Target, a GIY-YIG nuclease family protein from a Bacteroidia bacterium: MGWLYILYSKKADRFYIGSTAYPVEQRLRKHLTNHRGYTSRFKDWVIAYKELYGTYNEARKREMELKRSKDR

Starting antibody Fv: VH: DVQLVESGGGLVQPGGSLRLSCTVSGISVSSFPVTWVRQAPGKGLEYIGYIDRAGGTIYADSVKGRFTISKDTSKNTVYLQMNSLRAEDTAVYYCARASIFQQGLDLWGQGTLVTVSS VL: DIQMTQSPSTLSASVGDRVTITCQSSQNISNYDFVSWYQQKPGKAPKLLIYWADRLQSGVPSRFSGSGSGTEFTLTISSLQPDDFATYYCAGGYSINSLTFGQGTKLEIK

Backbone model:
């Protein structure tokens, strides 16, 4: 199984779109501790949205599609 | 340009069933989550259910086990199947686009009336 | 799980007045401030005015504004116009997939 997820930071006023094979809450913790990632700059990221797909590859495909539509 | 139109409302007896449709034009129904909201005559808005882009569903406790949301992407339509209807289900039923990034319902249909009466 | 308690239930005002409608959540939602405001006229579907507590939806007049955080949220109309007489609803939750609406505020001409 795979998750598409969206994080929001009120401090950054930004969304982050990702996908994971693990529980989204576990993935959020990695974002908050990753020193090289954009999301590590703020501690107030929350899970704003998630969708469950049958496979991780399907969730990743939907992540890429959603990232393209967000740029509009 | 983007429109949602509800249909299928009408008069039904208590214990009966009815299926509502929410037909989407101007955009694919698969590109956003769809929410059902109802409003009893003279009353406020009540959130009743949600279908996400992957087909995952969530229901309010007041309708859980009796209502089912589904979609048919080939017809660009979301359905609300209502079973075991009660007088308290009498309402105008709206479908609405859920905006993931606004966390709000930014586009609504005009509603369809369901009356549950003997 | 979240309840939104809206006040007042009815508000009478005149054109040009400043009006304020309050919505309180049963739980603190300060990390999200996921509150939206809707306007509904008789026989019409609701219309989104405000999202994320204080963000103005495109096409909504700037006399509408939102504020608040945590448990108390407000909708303000700075100078009431004839077109603004309607019923107003707040909605809130932890996610778009589980919204709860307030009971509504009917704004009437005095």
């Amino acid at each position: 199984m795979g998750w598409l997820y969206i994080l929001y930071s009120k401090k950054a006023d930004r969304f982050y779109i990702g996908s994971t094979a693990y529980p989204v809450e576990q993935r959020l913790r990695k974002h908050l501790t990753n020193h090289r990632g954009y999301t590590s700059r703020f501690k107030d990221w929350v899970i704003a949205y998630k969708e469950l797909y049958g496979t991780y590859n399907e969730a990743r495909k939907r992540e890429m599609e959603l990232k393209r539509s967000k740029d509009r | 340009d983007v429109q949602l139109v509800e249909s299928g409302g009408g008069l039904v007896q208590p214990g009966g069933s009815l299926r509502l449709s929410c037909t989407v034009s101007g955009i694919s129904v698969s590109s956003f989550p769809v929410t059902w909201v109802r409003q009893a005559p003279g009353k406020g808005l009540e959130y009743i259910g949600y279908i996400d882009r992957a087909g995952g569903t969530i229901y309010a406790d007041s309708v859980k086990g009796r209502f089912t949301i589904s979609k048919d992407t080939s017809k660009n339509t979301v359905y609300l199947q209502m079973n075991s209807l009660r007088a308290e289900d009498t309402a105008v039923y709206y479908c609405a686009r859920a905006s993931i990034f606004q966390q709000g319902l930014d586009l609504w249909g005009q509603g369809t009336l369901v009356t549950v009466s003997s | 799980d979240i309840q939104m308690t809206q006040s007042p239930s009815t508000l009478s005002a005149s054109v040009g007045d400043r009006v304020t409608i309050t919505c309180q959540s049963s739980q603190n939602i300060s990390n999200y401030d996921f509150v939206s405001w809707y306007q509904q006229k008789p026989g019409k579907a609701p219309k989104l005015l405000i999202y994320w507590a204080d963000r103005l939806q495109s096409g909504v007049p700037s006399r509408f504004s939102g504020s608040g955080s945590g448990t108390e949220f407000t909708l303000t109309i700075s100078s009431l116009q004839p077109d603004d007489f309607a019923t107003y609803y707040c909605a809130g939750g932890y996610s778009i997939n589980s919204l709860t609406f307030g009971q509504g505020t009917k704004l009437e001409i005095k």

The site is mostly β-strand, including the run from Val46 to Tyr53 and a hydrophobic patch of Ile6, Phe15 and Ile17, with a helix contributing Arg62, Leu66 and Lys70. Target residues have no prefix; antibody residues take H: or L: and are numbered sequentially along each chain. Everything said about binding rests on a predicted interface: structures and outcomes are computed, not measured. Each variant is compared with the parent, the best design so far.

## Variant 1

Swapping H:Tyr50 to Leu, H:Phe101 to Met and L:Arg55 to Ile makes the modelled interaction far weaker. In the parent, H:Tyr50 hydrogen-bonds to Tyr49, H:Phe101 packs against Ile6, Phe15, Ile17, Leu66 and Lys70, and L:Arg55 forms a salt bridge with Asp13. The variant yields no reliable complex, so the damage cannot be located.

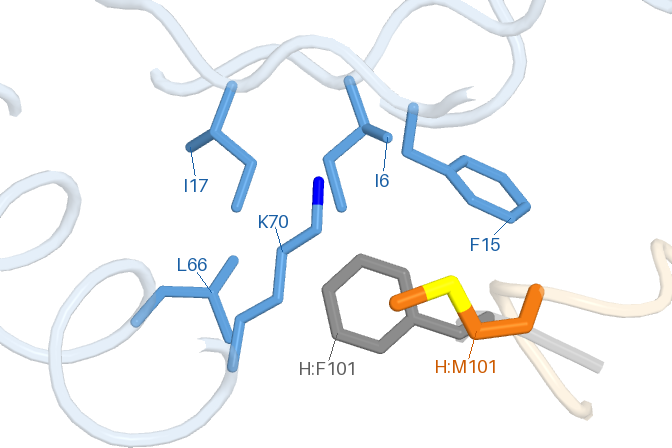
H:Phe101 to Met near Ile6, Phe15 and Ile17, with the old side chain gray, the new one orange and target residues blue. These views use one predicted model apiece and draw its polar contacts as dashes; the text goes by what most predictions agree on, which may be fewer bonds.

## Variant 2

H:Arg53 to Met, H:Gly104 to Ala and L:Asn31 to Tyr are predicted to improve binding, and become part of the parent. In CDR-H2, H:Met53 gives up the Glu51 salt bridge but keeps the backbone hydrogen bond and packing there, and trades Leu66 for Arg62. A neutral chain plausibly sits more comfortably beside that arginine. H:Ser30 and H:Ala54 gain backbone hydrogen bonds to Arg62 and Glu51, respectively. L:Tyr31 rests on Val46, while H:Ala104 makes no lasting contact.

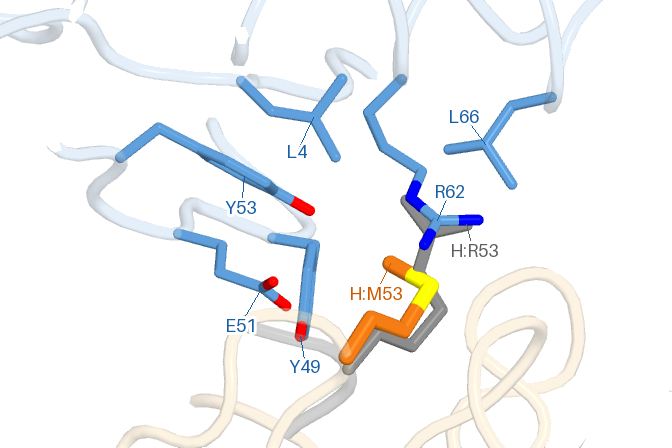
H:Arg53 to Met among Glu51, Arg62 and Leu66.

## Variant 3

The calculation favors H:Tyr50 to Phe, H:Asp52 to Tyr and L:Arg55 to Lys, making this the new parent. H:Asp52 puts a negative charge beside Glu51; tyrosine removes it and lies against both Tyr49 and Glu51, a likely source of the gain. H:Phe50 loses the hydrogen bond to Tyr49, and L:Lys55 loses one to Tyr8 while keeping the Asp13 salt bridge.

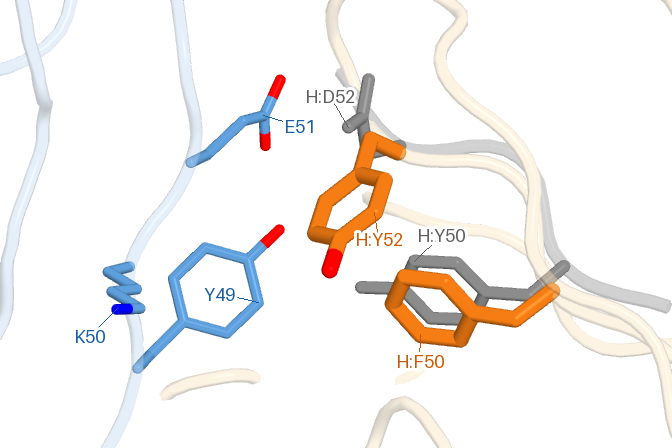
H:Asp52 to Tyr and H:Tyr50 to Phe beside Tyr49 and Glu51.

## Variant 4

H:Ser31 to Gln, H:Phe50 to Ala and H:Ala54 to Arg are strongly disfavored by the calculation. H:Gln31 adds hydrogen bonds to Arg62 and H:Arg54 adds packing on Glu51, but H:Met53 stops packing against Glu51 and L:Ile96 leaves Tyr49. Although H:Phe50 only grazes Tyr49, its ring may support neighboring side chains in a way alanine cannot.

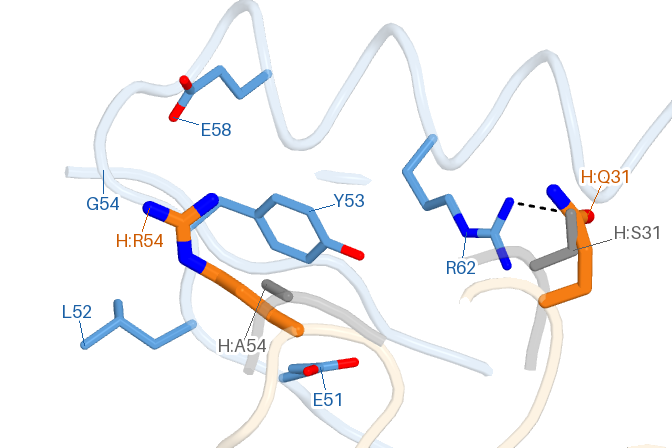
H:Ala54 to Arg and H:Ser31 to Gln near Glu51, Tyr53 and Arg62.

## Variant 5

With H:Tyr52 to Gly, H:Phe101 to Leu and L:Ser95 to Lys, the modelled interaction gets weaker. Glycine hardly reaches Tyr49 or Glu51. In CDR-H3, leucine holds Phe15 but lets go of Ile6, Ile17 and Lys70, so both heavy-chain swaps shrink the packed surface. L:Lys95 merely brushes Ala48, as serine does.

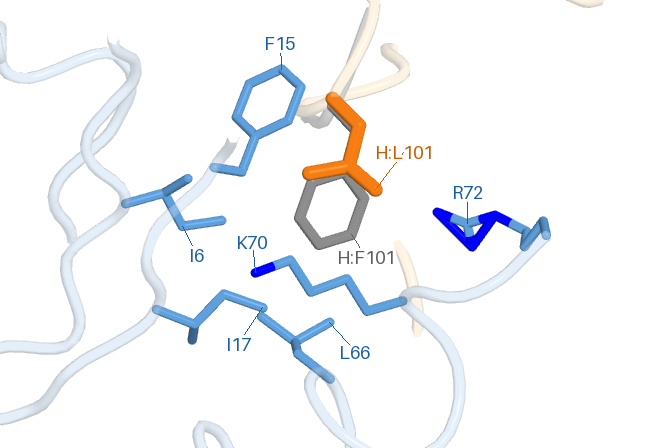
H:Phe101 to Leu facing Ile6, Phe15, Ile17 and Lys70.

## Variant 6

H:Tyr52 to Glu, H:Met53 to Asn and H:Phe101 to Leu are predicted to impair binding. H:Glu52 brings a like charge back beside Glu51 and loses Tyr49. H:Asn53 exchanges methionine's packing for a hydrogen bond to Tyr53. Leucine covers more of the patch this time but still misses Ile6. Each swap has a plausible cost.

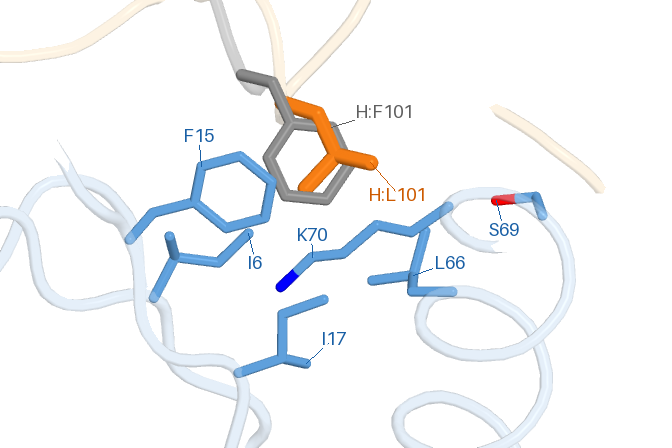
H:Phe101 to Leu beside Ile6, Phe15, Ile17 and Lys70.

## Variant 7

Together, H:Ala54 to Ser and L:Tyr32 to Arg are predicted to be harmless, and the parent stays. Serine adds hydrogen bonds to Glu51 and the Leu52 backbone, while arginine gives up most of the tyrosine's contact with Val46. The effects may cancel, or both may be small.

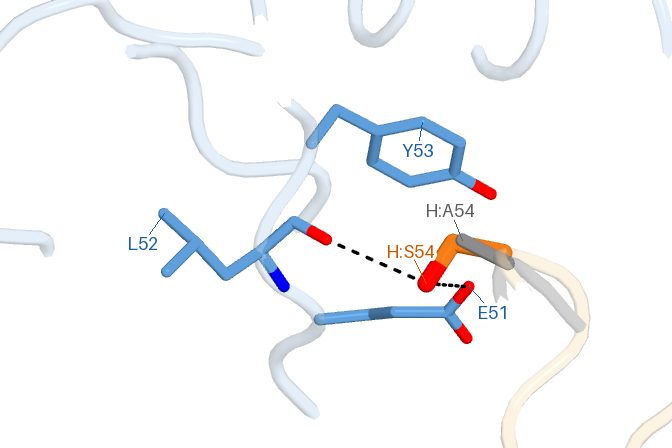
H:Ala54 to Ser next to Glu51, Leu52 and Tyr53.

## Variant 8

The modelled interaction weakens sharply with H:Phe101 to Gly and L:Ser30 to Ile. Glycine leaves the hydrophobic patch almost bare and the antibody shifts: H:Met53 moves its backbone hydrogen bond from Glu51 to Tyr49, and L:Phe34 leaves Ala48. Since L:Ser30 has only a glancing contact with Lys10 to lose, the missing ring is the likelier cause.

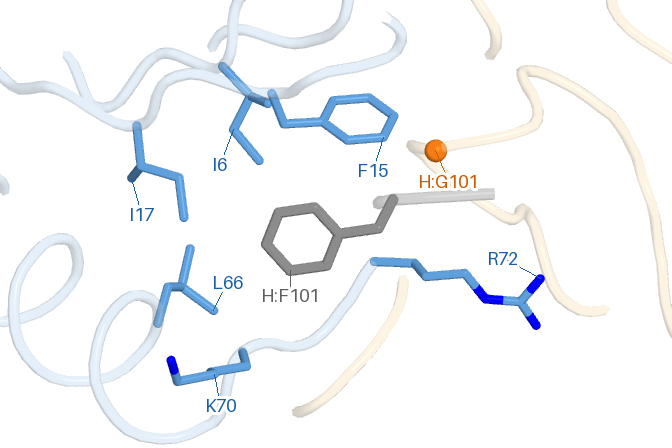
H:Phe101 to Gly opposite Ile6, Phe15, Ile17 and Lys70.

## Variant 9

H:Tyr52 to Asn, H:Gln103 to Leu and L:Asp33 to Asn leave predicted binding about level, so none is kept. H:Asn52 touches Glu51 but loses Tyr49, H:Leu103 settles against Ala48, and L:Asn33 forfeits the Lys10 salt bridge. Asparagine is a near-neutral counterpart of aspartate in shape, which hints that losing the charge at H:52 matters more than gaining a ring, though H:Leu103 could be compensating.

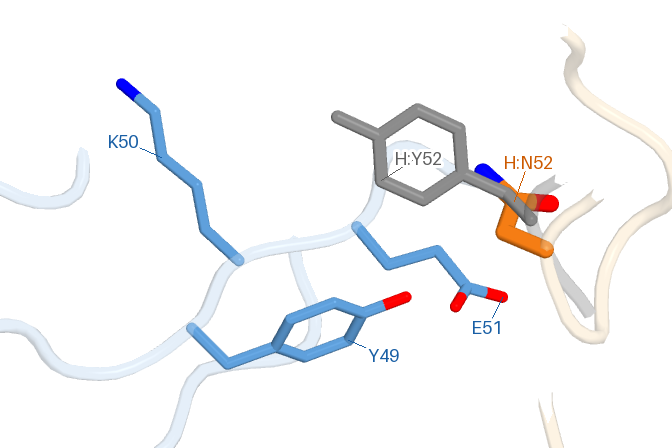
H:Tyr52 to Asn beside Tyr49 and Glu51.

## Variant 10

H:Tyr52 to Arg, L:Ser30 to Gly and L:Lys55 to Pro are predicted to be very harmful. Arginine forms no salt bridge with Glu51; it hydrogen-bonds to the Lys50 backbone and abandons Tyr49. Proline removes the Asp13 salt bridge and may distort CDR-L2, while L:Gly30 loses only a faint touch on Lys10.

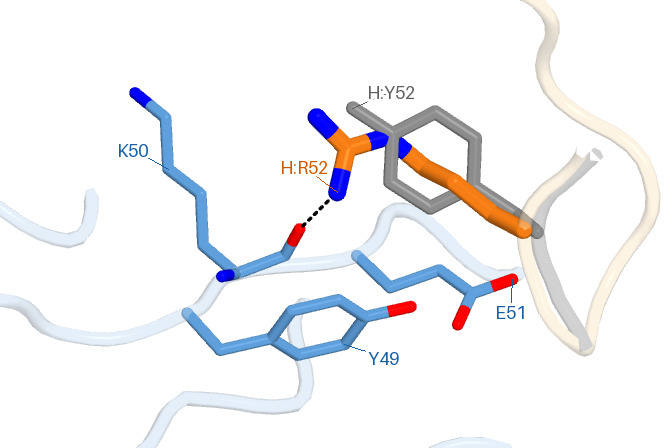
H:Tyr52 to Arg along Tyr49, Lys50 and Glu51.

## Variant 11

The calculation disfavors H:Ser30 to Thr with H:Phe101 to His. Threonine preserves the backbone hydrogen bond to Arg62, but histidine retains only Phe15 from the patch. Its ring is probably too small and polar to replace phenylalanine against the isoleucines.

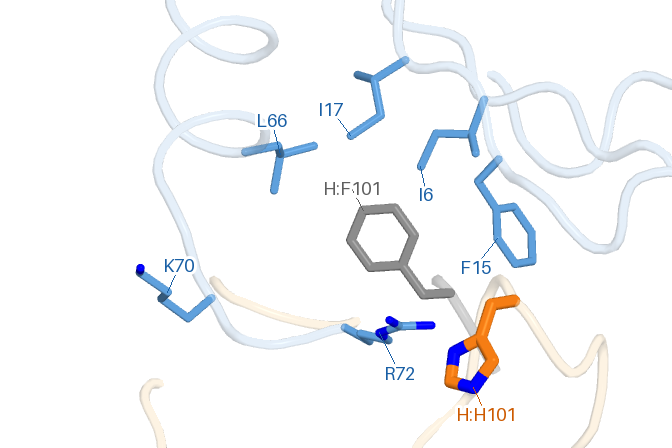
H:Phe101 to His near Ile6, Phe15 and Ile17.

## Variant 12

Predicted binding falls steeply after H:Ser30 to Thr, H:Pro33 to Leu and H:Phe101 to Ser. Serine reaches only Phe15, and H:Thr30 still bonds to Arg62. H:Leu33 meets Tyr49 as proline does, but L:Ile96 loses that ring and H:Met53 loses its packing on Glu51 and Arg62, so the disturbance extends beyond the patch.

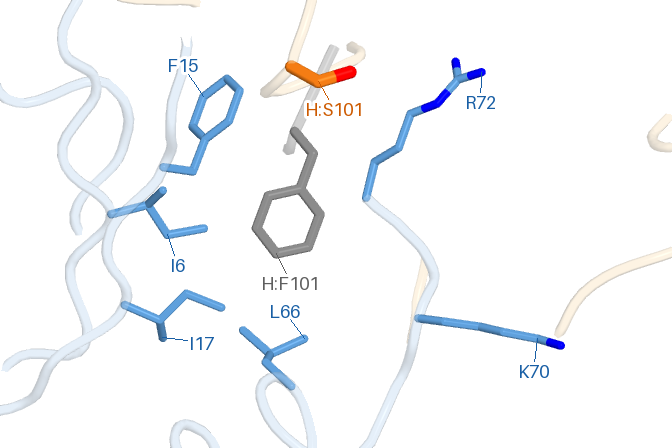
H:Phe101 to Ser facing Ile6, Phe15 and Ile17.

## Variant 13

H:Met53 to Tyr and L:Phe34 to Tyr weaken the modelled interaction. H:Tyr53 keeps methionine's contacts and adds the target's Tyr49 and Leu66, while L:Tyr34 stays on Ala48. These contacts do not explain the decline.

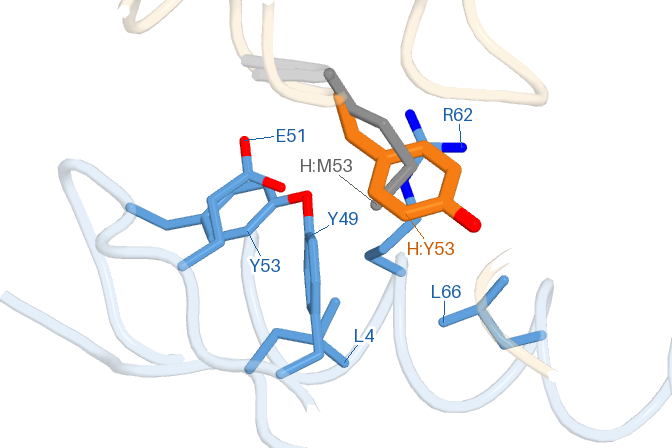
H:Met53 to Tyr among Tyr49, Glu51, Arg62 and Leu66.

## Variant 14

H:Pro33 to Leu plus H:Tyr52 to Trp is predicted to impair binding severely. Both still pack against Tyr49, and tryptophan adds a hydrogen bond to it, though H:Met53 loses its packing on Glu51. The contacts hardly account for so large a drop. Two bulkier side chains may crowd Tyr49, or CDR-H1 may need proline's rigidity.

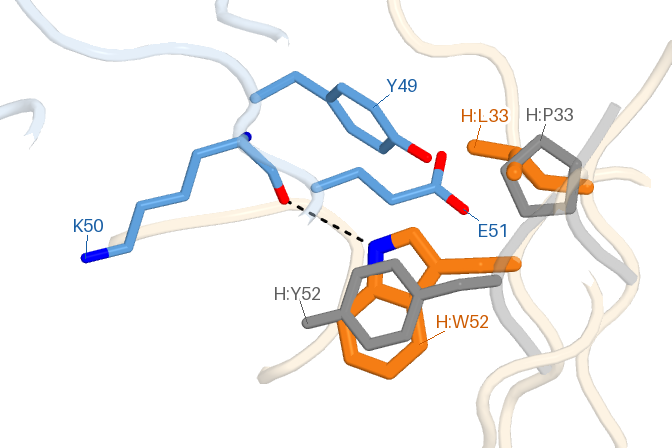
H:Tyr52 to Trp and H:Pro33 to Leu around Tyr49 and Glu51.

## Variant 15

H:Phe50 to Arg, L:Tyr32 to Phe and L:Phe34 to Tyr come out disfavored in the calculation. L:Phe32 keeps Val46, and L:Tyr34 gains hydrogen bonds to the Ile47 and Ala48 backbone. H:Arg50 finds no stable partner, and H:Met53 again stops packing against Glu51. An unpaired charge replacing a ring could be the cost, although L:Tyr34 also appears in variant 13.

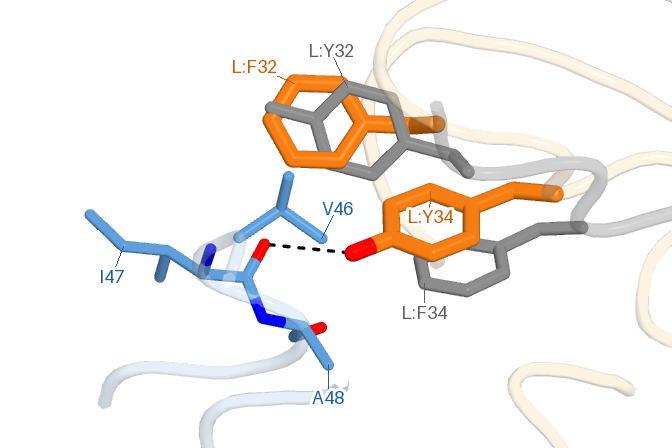
L:Phe34 to Tyr and L:Tyr32 to Phe along Val46, Ile47 and Ala48.

## Variant 16

Changing H:Met53 to Gly and L:Lys55 to Arg is predicted to be harmful. Arginine keeps Asp13 and recovers the hydrogen bond to Tyr8, so suspicion falls on glycine. It loses the Arg62 packing and nearly all contact with Glu51, including the backbone hydrogen bond, perhaps because the loop becomes more flexible.

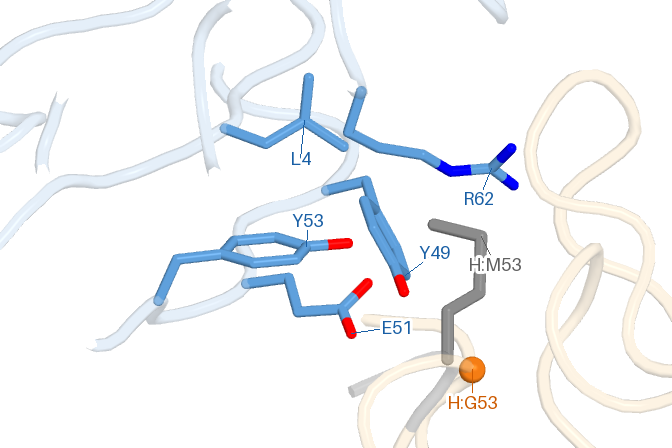
H:Met53 to Gly near Glu51 and Arg62.

## Variant 17

With H:Ser99 to Asp and L:Tyr31 to Arg, the modelled interaction gets stronger, and this becomes the parent. The effect looks indirect: neither residue at H:99 holds a target contact, and both residues at L:31 only skim Val46 here. Elsewhere, H:Ile100 gains Leu66, L:Trp52 trades Phe15 for Ala48, and L:Asp54 takes over the Lys10 salt bridge from L:Asp33. The loops may be settling differently, but neither swap can be credited alone.

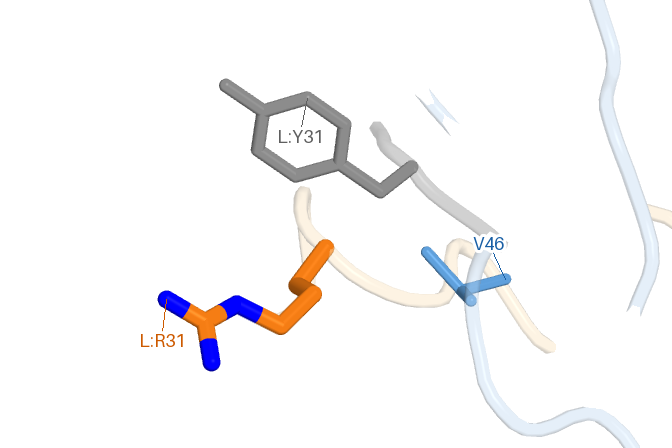
L:Tyr31 to Arg beside Val46.

## Variant 18

H:Pro33 to Val, H:Phe101 to Ser and L:Arg31 to Ala are predicted to be very harmful. No dependable complex emerges, so the new contacts are unknown. The swaps remove the proline against Tyr49 and the ring on the hydrophobic patch, echoing variant 12, along with an arginine that scarcely meets Val46.

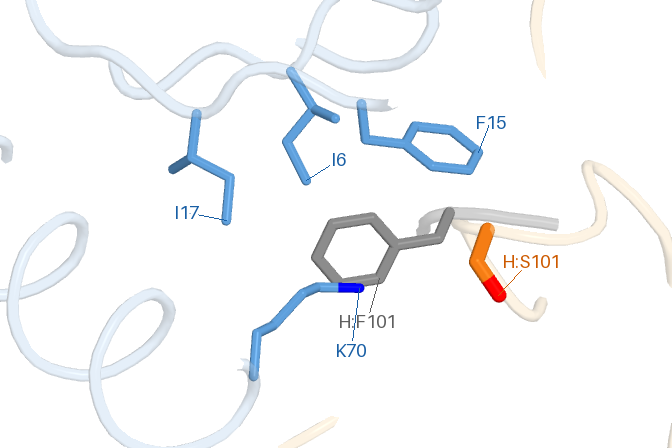
H:Phe101 to Ser with Ile6, Phe15, Ile17 and Lys70.

## The overall best and what the target wants

Variant 17 is the best design: VH: DVQLVESGGGLVQPGGSLRLSCTVSGISVSSFPVTWVRQAPGKGLEYIGFIYMAGGTIYADSVKGRFTISKDTSKNTVYLQMNSLRAEDTAVYYCARADIFQQALDLWGQGTLVTVSS VL: DIQMTQSPSTLSASVGDRVTITCQSSQNISRYDFVSWYQQKPGKAPKLLIYWADKLQSGVPSRFSGSGSGTEFTLTISSLQPDDFATYYCAGGYSINSLTFGQGTKLEIK

It carries the swaps of variants 2, 3 and 17: H:Phe50, H:Tyr52, H:Met53, H:Asp99, H:Ala104, L:Arg31 and L:Lys55. Its predicted binding is far better than the starting antibody's, with moderate confidence in the modelled interface.

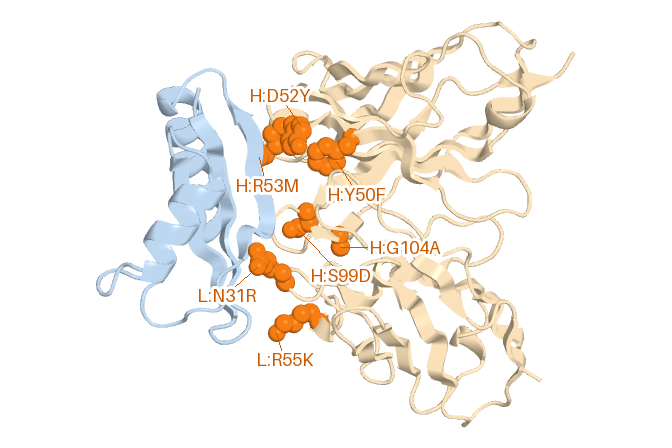
The final complex, with the target pale blue, the antibody pale orange and side chains that differ from the start as orange spheres.

No swap is tested alone, so the lessons are inferences from combinations. Most consistently, the predictions favor a large nonpolar ring at H:101 covering Ile6, Phe15, Ile17 and Lys70; every variant that replaces this phenylalanine fares worse. Beside it, H:Ile100 bridges Ile6, Tyr49 and Leu66.

Around Tyr49 and Glu51, the calculation prefers compact proline at H:33, an aromatic ring at H:50, and neutral tyrosine at H:52, with asparagine apparently tolerated. Flexible, nonpolar methionine suits H:53 between Glu51 and Arg62, and a small residue suits H:54, with both positions making backbone hydrogen bonds to Glu51.

Along the rest of the site, the favored design covers Ala48 with H:Gln103, L:Phe34 and L:Trp52, and Tyr49 with L:Ile96. It pairs a positive charge at L:55 with Asp13 and an aspartate with Lys10, though the latter pairing appears more negotiable.

The predictions argue against shrinking H:101, putting charge or tryptophan at H:52, using glycine at H:52 or H:53, and replacing H:Pro33. Extra hydrogen bonds are no guarantee of a predicted gain, as several variants add them and still fall behind.